# Fitting a helical minibinder to a YokE-like PH domain

How does a small protein fit a surface where long, positively charged arginines lie among an indole ring, a proline and aliphatic side chains? Charged groups want water or a polar partner, while the nonpolar groups beside them favor burial. This site poses that problem across the helices, strands and loops of a YokE-like PH domain-containing protein from Kocuria. The binder is a 64-residue, three-helix miniprotein.

Target sequence, possibly one domain of the protein: MREDLTAACRPLGVIQRVVLREQLRRAEVLLDPAETVQVLAPGWWRGRRTLVVVTTSRLLLVRRELGCSTRDQVTYPLRGIGTLRVQACPPEGVRFRVSVGLDLEEFSVTRHVGLVEHALRGARS

Starting binder: MSLEEEVHYYLNKALDASNMEEVKKALEEARKRKEKLEKVDDESIKDFKADALYNIEILEKIAA

In silico complex, binder last:
Amino acid sequence: MREDLTAACRPLGVIQRVVLREQLRRAEVLLDPAETVQVLAPGWWRGRRTLVVVTTSRLLLVRRELGCSTRDQVTYPLRGIGTLRVQACPPEGVRFRVSVGLDLEEFSVTRHVGLVEHALRGARS
Amino acid sequence: MSLEEEVHYYLNKALDASNMEEVKKALEEARKRKEKLEKVDDESIKDFKADALYNIEILEKIAA
Repeated sequence: MREDLTAACRPLGVIQRVVLREQLRRAEVLLDPAETVQVLAPGWWRGRRTLVVVTTSRLLLVRRELGCSTRDQVTYPLRGIGTLRVQACPPEGVRFRVSVGLDLEEFSVTRHVGLVEHALRGARS
Repeated sequence: MSLEEEVHYYLNKALDASNMEEVKKALEEARKRKEKLEKVDDESIKDFKADALYNIEILEKIAA
């Protein structure tokens, strides 16, 4: 596993890493050699437990493949993020609503909320 | 709060618990709500049901 991904996994804790192990494997395949993982967060996207990844260039939402025709991951360039809204939404966690070009995306984050927000806002110029 | 939201809430509590007793308690509450969801014939939550079952099974192995 990539060194930056390994380092970003450390704060997740053992239980979360076991539960998200398939999403972590998928994220490793999706990552470009030219980008660096800044934060990983456990979350919820379109009704399933999701790994939220923010790199130096992209936002990745990765859920476990269940054999459905529905796509199990989406990636968005950070430079394309137009608006970012963050709202506490118990019991789900903290809800992120982002616009990327014409796409509107919504996901929730349960841990590392401040790090995710900082990474998403820091990439906008 | 919907049954889906309750299942999600208790699974998150189990994932964040500081000891195995708390994991087992939260997992039991999640399982009760999951069993109620199984009786609902709603195709739109099929993926949620499958994902919740997977997480419950993993947590049961950890707590065993």

All structures and binding effects here are inferred by computation, not observed. Each mutant is made from, and compared with, the best design so far, called the template. Substitutions always refer to the binder.

## Mutant 1: D16Y and F48E

The predicted change in binding for D16Y with F48E is a decrease. Binder Tyr16 hydrogen-bonds to target Gln16 and Thr110 and still lies against Arg111, but lacks the salt bridge that Asp16 makes there. In helix 3, Glu48 touches target Gly47, giving up the contact between Phe48 and target Trp44. Losing either the charge pair or the aromatic packing could be responsible.

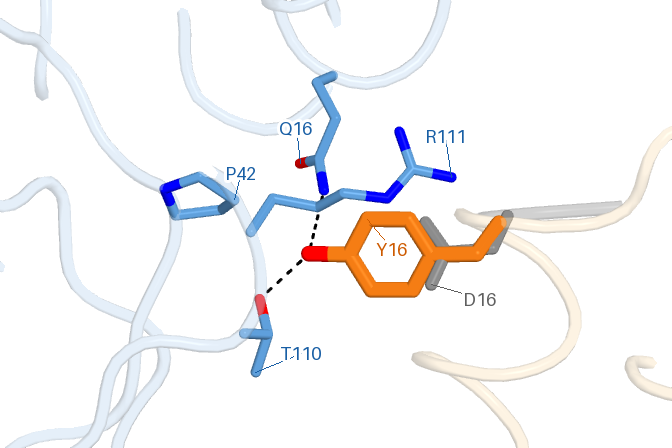
D16Y near target Gln16, Thr110 and Arg111, with the old side chain gray, the new one orange and target residues blue. In every panel, a dashed line is a polar contact in that particular model; some don't hold up in repeat predictions, and the text doesn't count them.

## Mutant 2: D51Q

The D51Q mutant is predicted to bind far less tightly than the template. Binder Asp51, in helix 3, rests against target Arg48 and hydrogen-bonds to the backbone of Arg49. With glutamine, no reliable bound arrangement emerges. A short, negative side chain probably suits this arginine-rich spot better than a longer, neutral one.

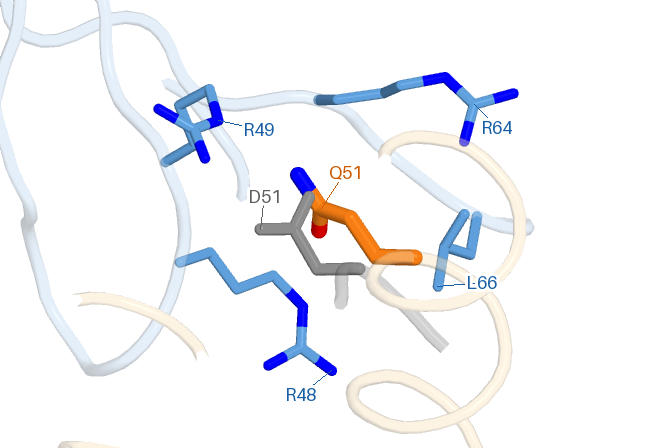
D51Q beside target Arg48, Arg49, Arg64 and Leu66.

## Mutant 3: Y9F

In the model, Y9F leaves the binder about as sticky toward the target as before. Either ring at this helix 1 position sits against target Pro91, so the tyrosine hydroxyl appears dispensable. The starting design remains the template.

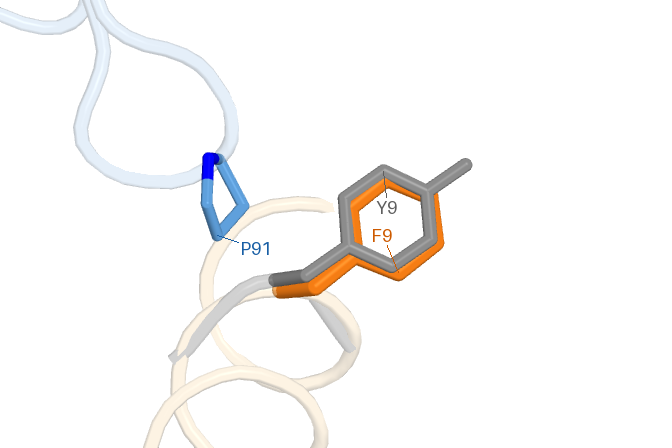
Y9F next to target Pro91.

## Mutant 4: A50E and N55Q

For A50E with N55Q, computed binding increases. Both original helix 3 residues only graze the target. Glu50 now reaches target Leu66, while Gln55 lies along target Arg49 and hydrogen-bonds to it. Binder Leu11 and Asn12 also pick up contacts with target Trp44. Longer side chains plausibly close gaps, though their contributions cannot be separated. Both substitutions enter the template.

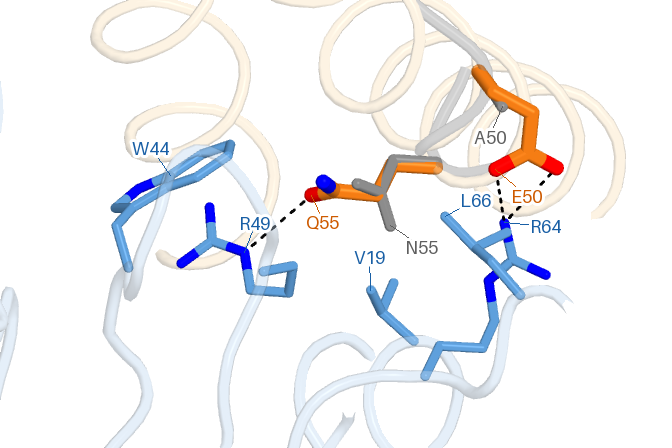
A50E and N55Q among target Val19, Trp44, Arg49, Arg64 and Leu66.

## Mutant 5: D16Q

The D16Q mutant is expected to bind about as tightly as the template. Here binder Asp16 hydrogen-bonds to target Gln16 and leans on Arg111 without a steady salt bridge. Glutamine keeps the Arg111 contact and bonds to the target's Thr110 backbone instead, apparently an even trade. Asp16 stays.

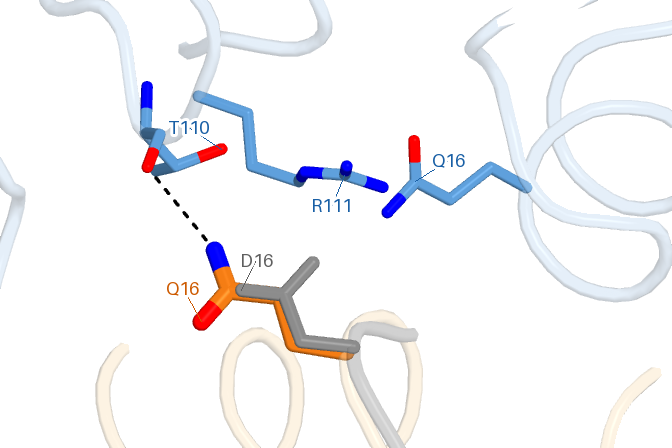
D16Q with target Gln16, Thr110 and Arg111.

## Mutant 6: V40N

V40N makes the binder stickier in the prediction. Neither residue at this loop position holds a lasting contact with the target. Elsewhere, binder His8, Val23 and Phe48 gain contacts with target Pro91, Ile15 and Gly47, respectively, while binder Leu59 leaves target Val19. Asparagine may favor a helpful loop shape, but the contacts do not establish a cause. V40N is carried forward.

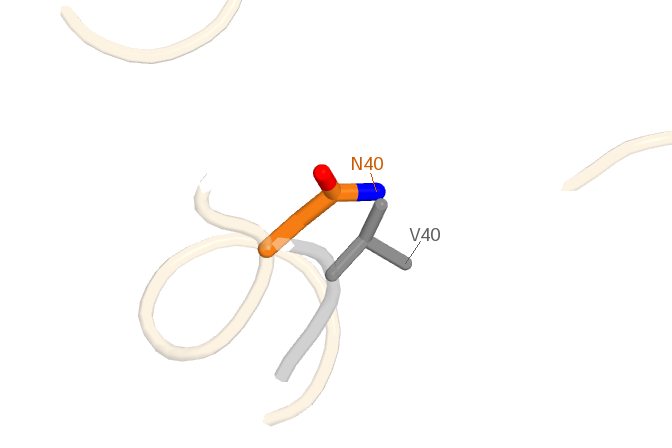
V40N, with no target residue close enough to draw.

## Mutant 7: D16Q

On the updated template, the modelled effect of D16Q is a decrease in binding. Glutamine again bonds to the target's Thr110 backbone, but the Asp16 it replaces now has a salt bridge with target Arg111. Binder Met1, Glu5 and His8 also slip off target Pro91. The contrast with mutant 5 suggests that the negative charge matters when it is positioned to pair with the arginine.

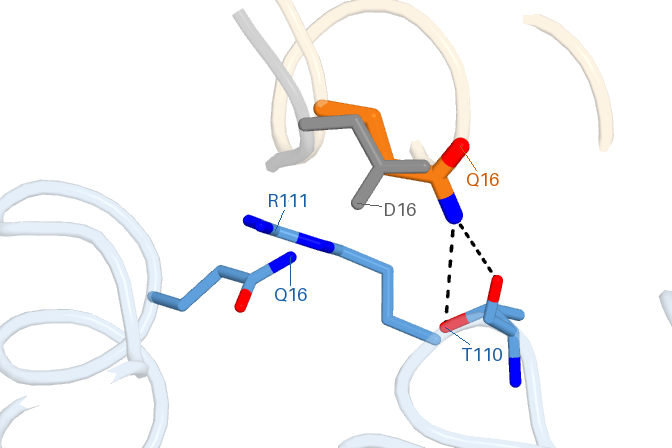
D16Q alongside target Gln16, Thr110 and Arg111.

## Mutant 8: L11I and L15Q

The mutant carrying L11I and L15Q is predicted to bind much more weakly than the template. In helix 1, Leu11 packs against target Trp44, whereas Ile11 hardly reaches it. Gln15 hydrogen-bonds to target Arg49 and touches Ile15 and Val19, but drops the contact Leu15 has with target Gln16. Binder His8 and Asn12 lose their hold on target Pro91. Branching close to the helix backbone, or an amide beside nonpolar groups, may unsettle the fit.

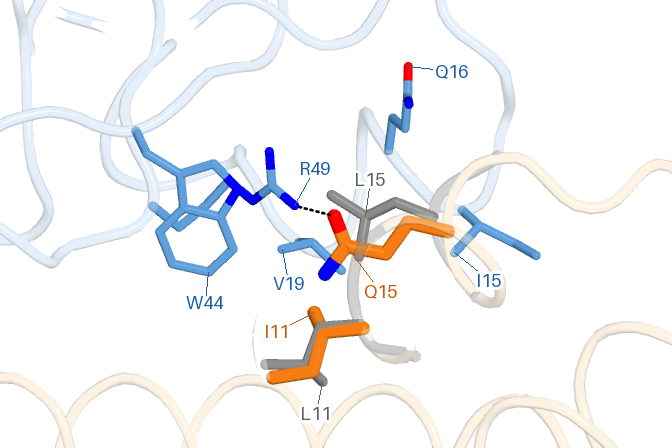
L11I and L15Q facing target Ile15, Gln16, Val19, Trp44 and Arg49.

## Mutant 9: H8R and E50A

Together, H8R and E50A leave predicted stickiness roughly unchanged. Arg8 keeps the contact of His8 with target Trp44, but not those with Pro91 and Glu92. Ala50 withdraws from target Leu66, and binder Asp51 loses a salt bridge with target Arg64. These losses do not explain the even outcome, and one substitution could be masking the other. Neither is kept.

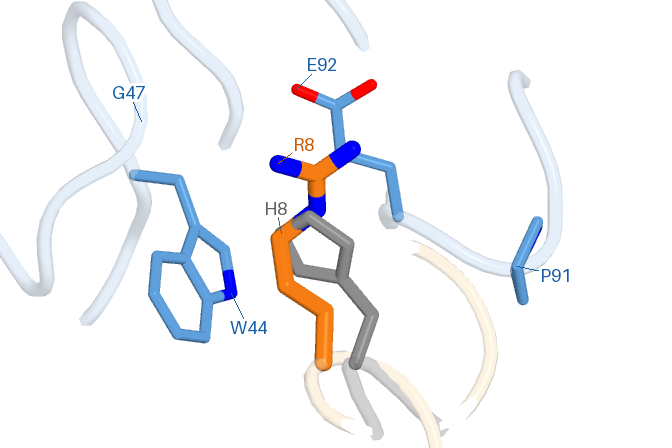
H8R near target Trp44, Gly47, Pro91 and Glu92.

## Mutant 10: H8M and L15A

The computed change for H8M with L15A is an increase in binding. Met8 retains target Trp44 and Glu92 while releasing Pro91. Ala15 touches only target Gln16, where leucine also reaches Val19 and Arg49, and binder Ile58 and Ile62 lose packing on the same target helix. Contacts alone therefore do not account for the gain. Flexible methionine may fit the indole better, or compact alanine may relieve crowding. Both join the template.

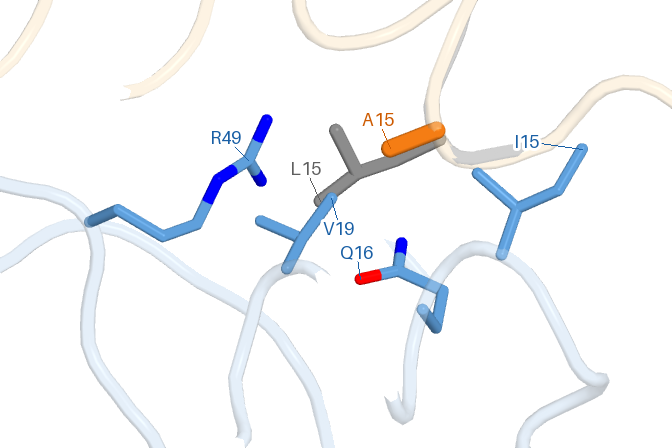
L15A opposite target Ile15, Gln16, Val19 and Arg49.

## Mutant 11: A15K and V23H

With A15K and V23H, the binder is expected to hold the target far less tightly, and no dependable complex is found. In the template, Ala15 meets target Gln16, and Val23, in helix 2, meets target Ile15. Lysine could bring bulk and positive charge too near target Arg49, while histidine offers a polar ring to an aliphatic partner.

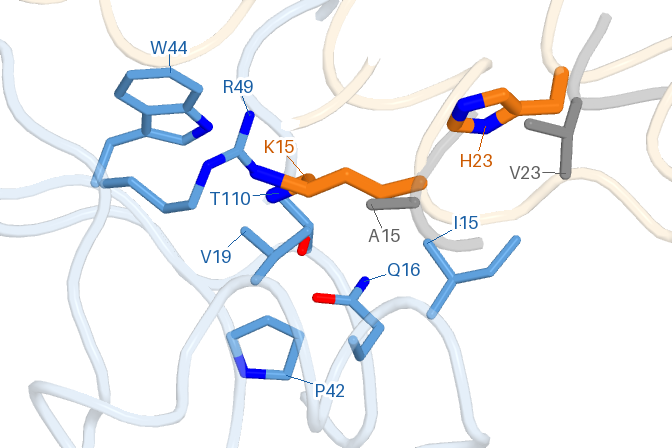
A15K and V23H around target Ile15, Gln16, Val19 and Arg49.

## Mutant 12: E5W and D47W

E5W with D47W renders the binder neither clearly more nor less sticky in the model. Trp5 extends the Glu5 contact with target Pro91 to Pro90, and Trp47 moves from target Arg48, the partner of Asp47, to Leu66. Meanwhile, binder Asp16 loses its salt bridge to target Arg111, and binder Tyr54 its hydrogen bond to target Glu22. Added packing may simply offset lost polar interactions. The template stands.

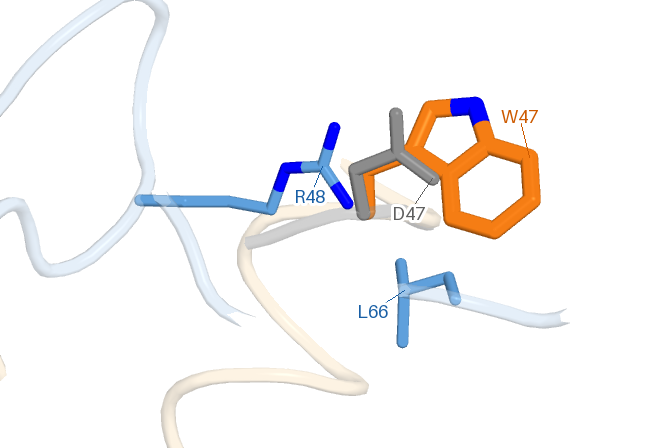
D47W beside target Arg48 and Leu66.

## Mutant 13: L11K and V23R

Predicted binding shows a large decrease for L11K with V23R, and the binder has no credible placement. In the template, the Leu11 backbone hydrogen-bonds to target Arg49, and Val23 rests on target Ile15. Lysine retains that backbone group, so any harm probably comes from its positive side chain near the arginine. Arg23 likewise puts charge against a nonpolar partner.

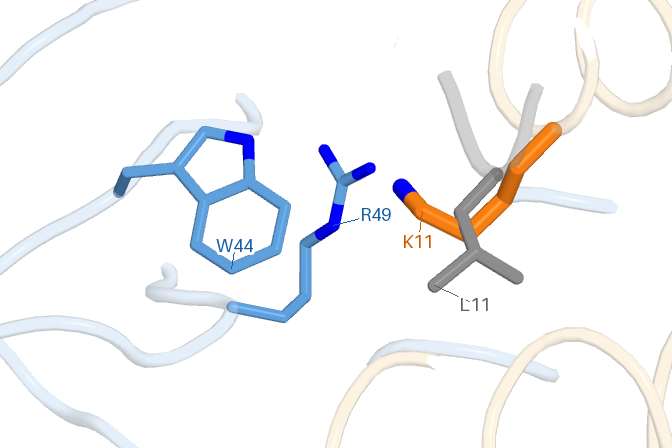
L11K near target Trp44 and Arg49.

## Mutant 14: D51F

The D51F mutant is computed to bind far less tightly than the template, with no trustworthy bound structure. Binder Asp51 here combines packing on target Arg48, a hydrogen bond to the Arg49 backbone and a salt bridge with Arg64. A phenyl ring can supply neither polar interaction. Together with D51Q, this points to a need for a compact carboxylate.

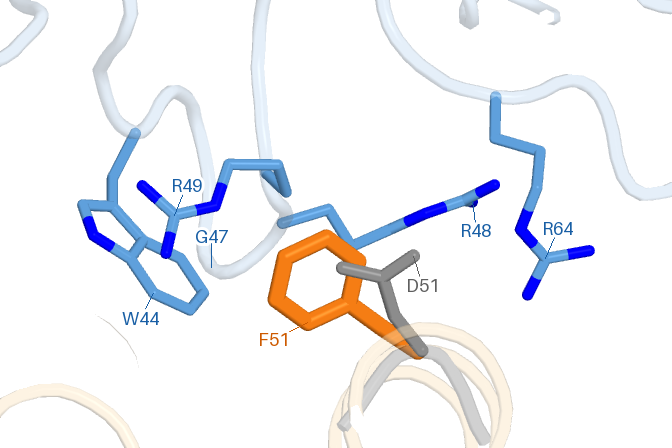
D51F laid onto the earlier design's pose, among target Trp44, Gly47, Arg48, Arg49 and Arg64.

## Mutant 15: A14L and E50D

A14L with E50D makes the binder less sticky by prediction. Leu14, like Ala14, only brushes target Ile15. Glu50 makes little contact in this template, whereas Asp50 forms salt bridges with target Arg48 and Arg64, and binder Asp47 gains them with Arg48 and Arg63. These gains leave the decline unexplained. Exposed charge pairs may contribute little, or leucine may disturb the binder's own packing.

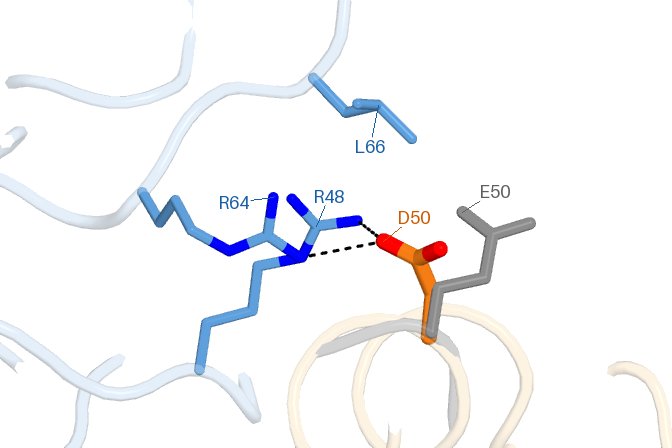
E50D with target Arg48, Arg64 and Leu66.

## Mutant 16: L11R and D16E

For L11R with D16E, the expected change is a steep drop in binding, and the model settles on no convincing complex. Arg11 places positive charge where the Leu11 backbone meets target Arg49, echoing mutant 13. Glu16 preserves charge, but its extra length could misalign the bonds Asp16 makes to target Gln16 and Arg111. Neither substitution is tested alone.

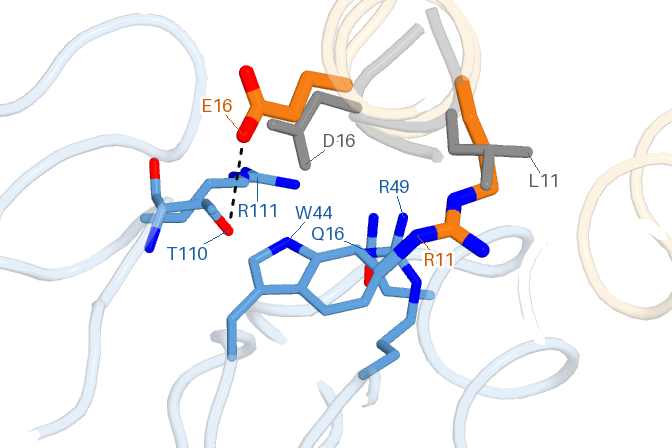
L11R and D16E near target Gln16, Trp44, Arg49 and Arg111.

## Mutant 17: N12Y and F48N

The N12Y and F48N mutant is predicted to bind much less tightly, and its position on the target is unresolved. Binder Asn12 hydrogen-bonds to target Trp44, Arg49 and the Pro91 backbone, a network that bulky tyrosine is unlikely to reproduce. Asn48 removes the ring that packs on target Trp44, as in mutant 1. Either loss could be decisive.

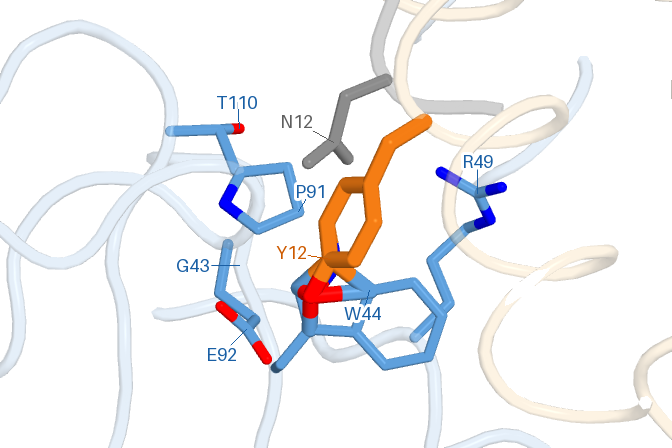
N12Y among target Trp44, Arg49, Pro91 and Glu92.

## Mutant 18: Y9L and V23I

Y9L with V23I leaves modelled stickiness about the same. Leu9 still contacts target Pro91, and Ile23 still contacts target Ile15. Both spots seem to accept similar nonpolar surfaces, and the template is retained.

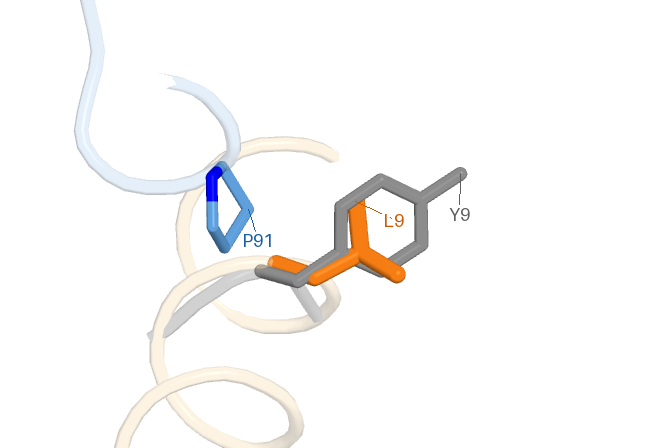
Y9L against target Pro91.

## What the predictions favor

The best design overall is mutant 10, which carries H8M, L15A, V40N, A50E and N55Q. It is predicted to bind far better than the starting design, with a confidently modelled interface.

Final binder: MSLEEEVMYYLNKAADASNMEEVKKALEEARKRKEKLEKNDDESIKDFKEDALYQIEILEKIAA

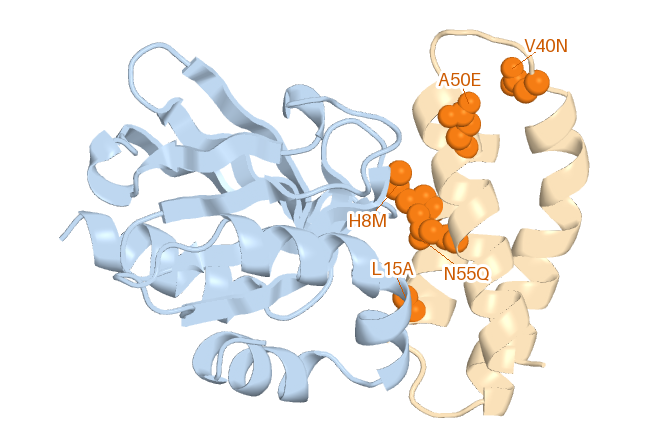
The whole final complex, with the target pale blue, the binder pale orange and side chains that differ from the start as orange spheres.

The predictions favor short, precisely placed polar groups on the binder. The clearest case is Asp51, facing target Arg48, Arg49 and Arg64. Asp16 is preferred where it pairs with target Arg111. Asn12 links target Trp44, Arg49 and Pro91, Gln55 also engages Arg49, and Tyr54 bonds to target Glu22, although their individual contributions are not isolated.

Around these, the favored binder presents nonpolar side chains: Met8 and Phe48 against target Trp44, leucine at 11, alanine at 15, and valine or isoleucine at 23 against target Ile15. Position 9 tolerates tyrosine, phenylalanine or leucine over target Pro91. Asparagine is favored at loop position 40, away from the interface.

The predictions argue against replacing Asp51. Less directly, because the substitutions come in pairs, they disfavor positive charge at binder positions 11, 15 and 23, bulk at 12, and polar replacements for Phe48. Extra salt bridges or larger aromatic surfaces do not by themselves ensure tighter predicted binding.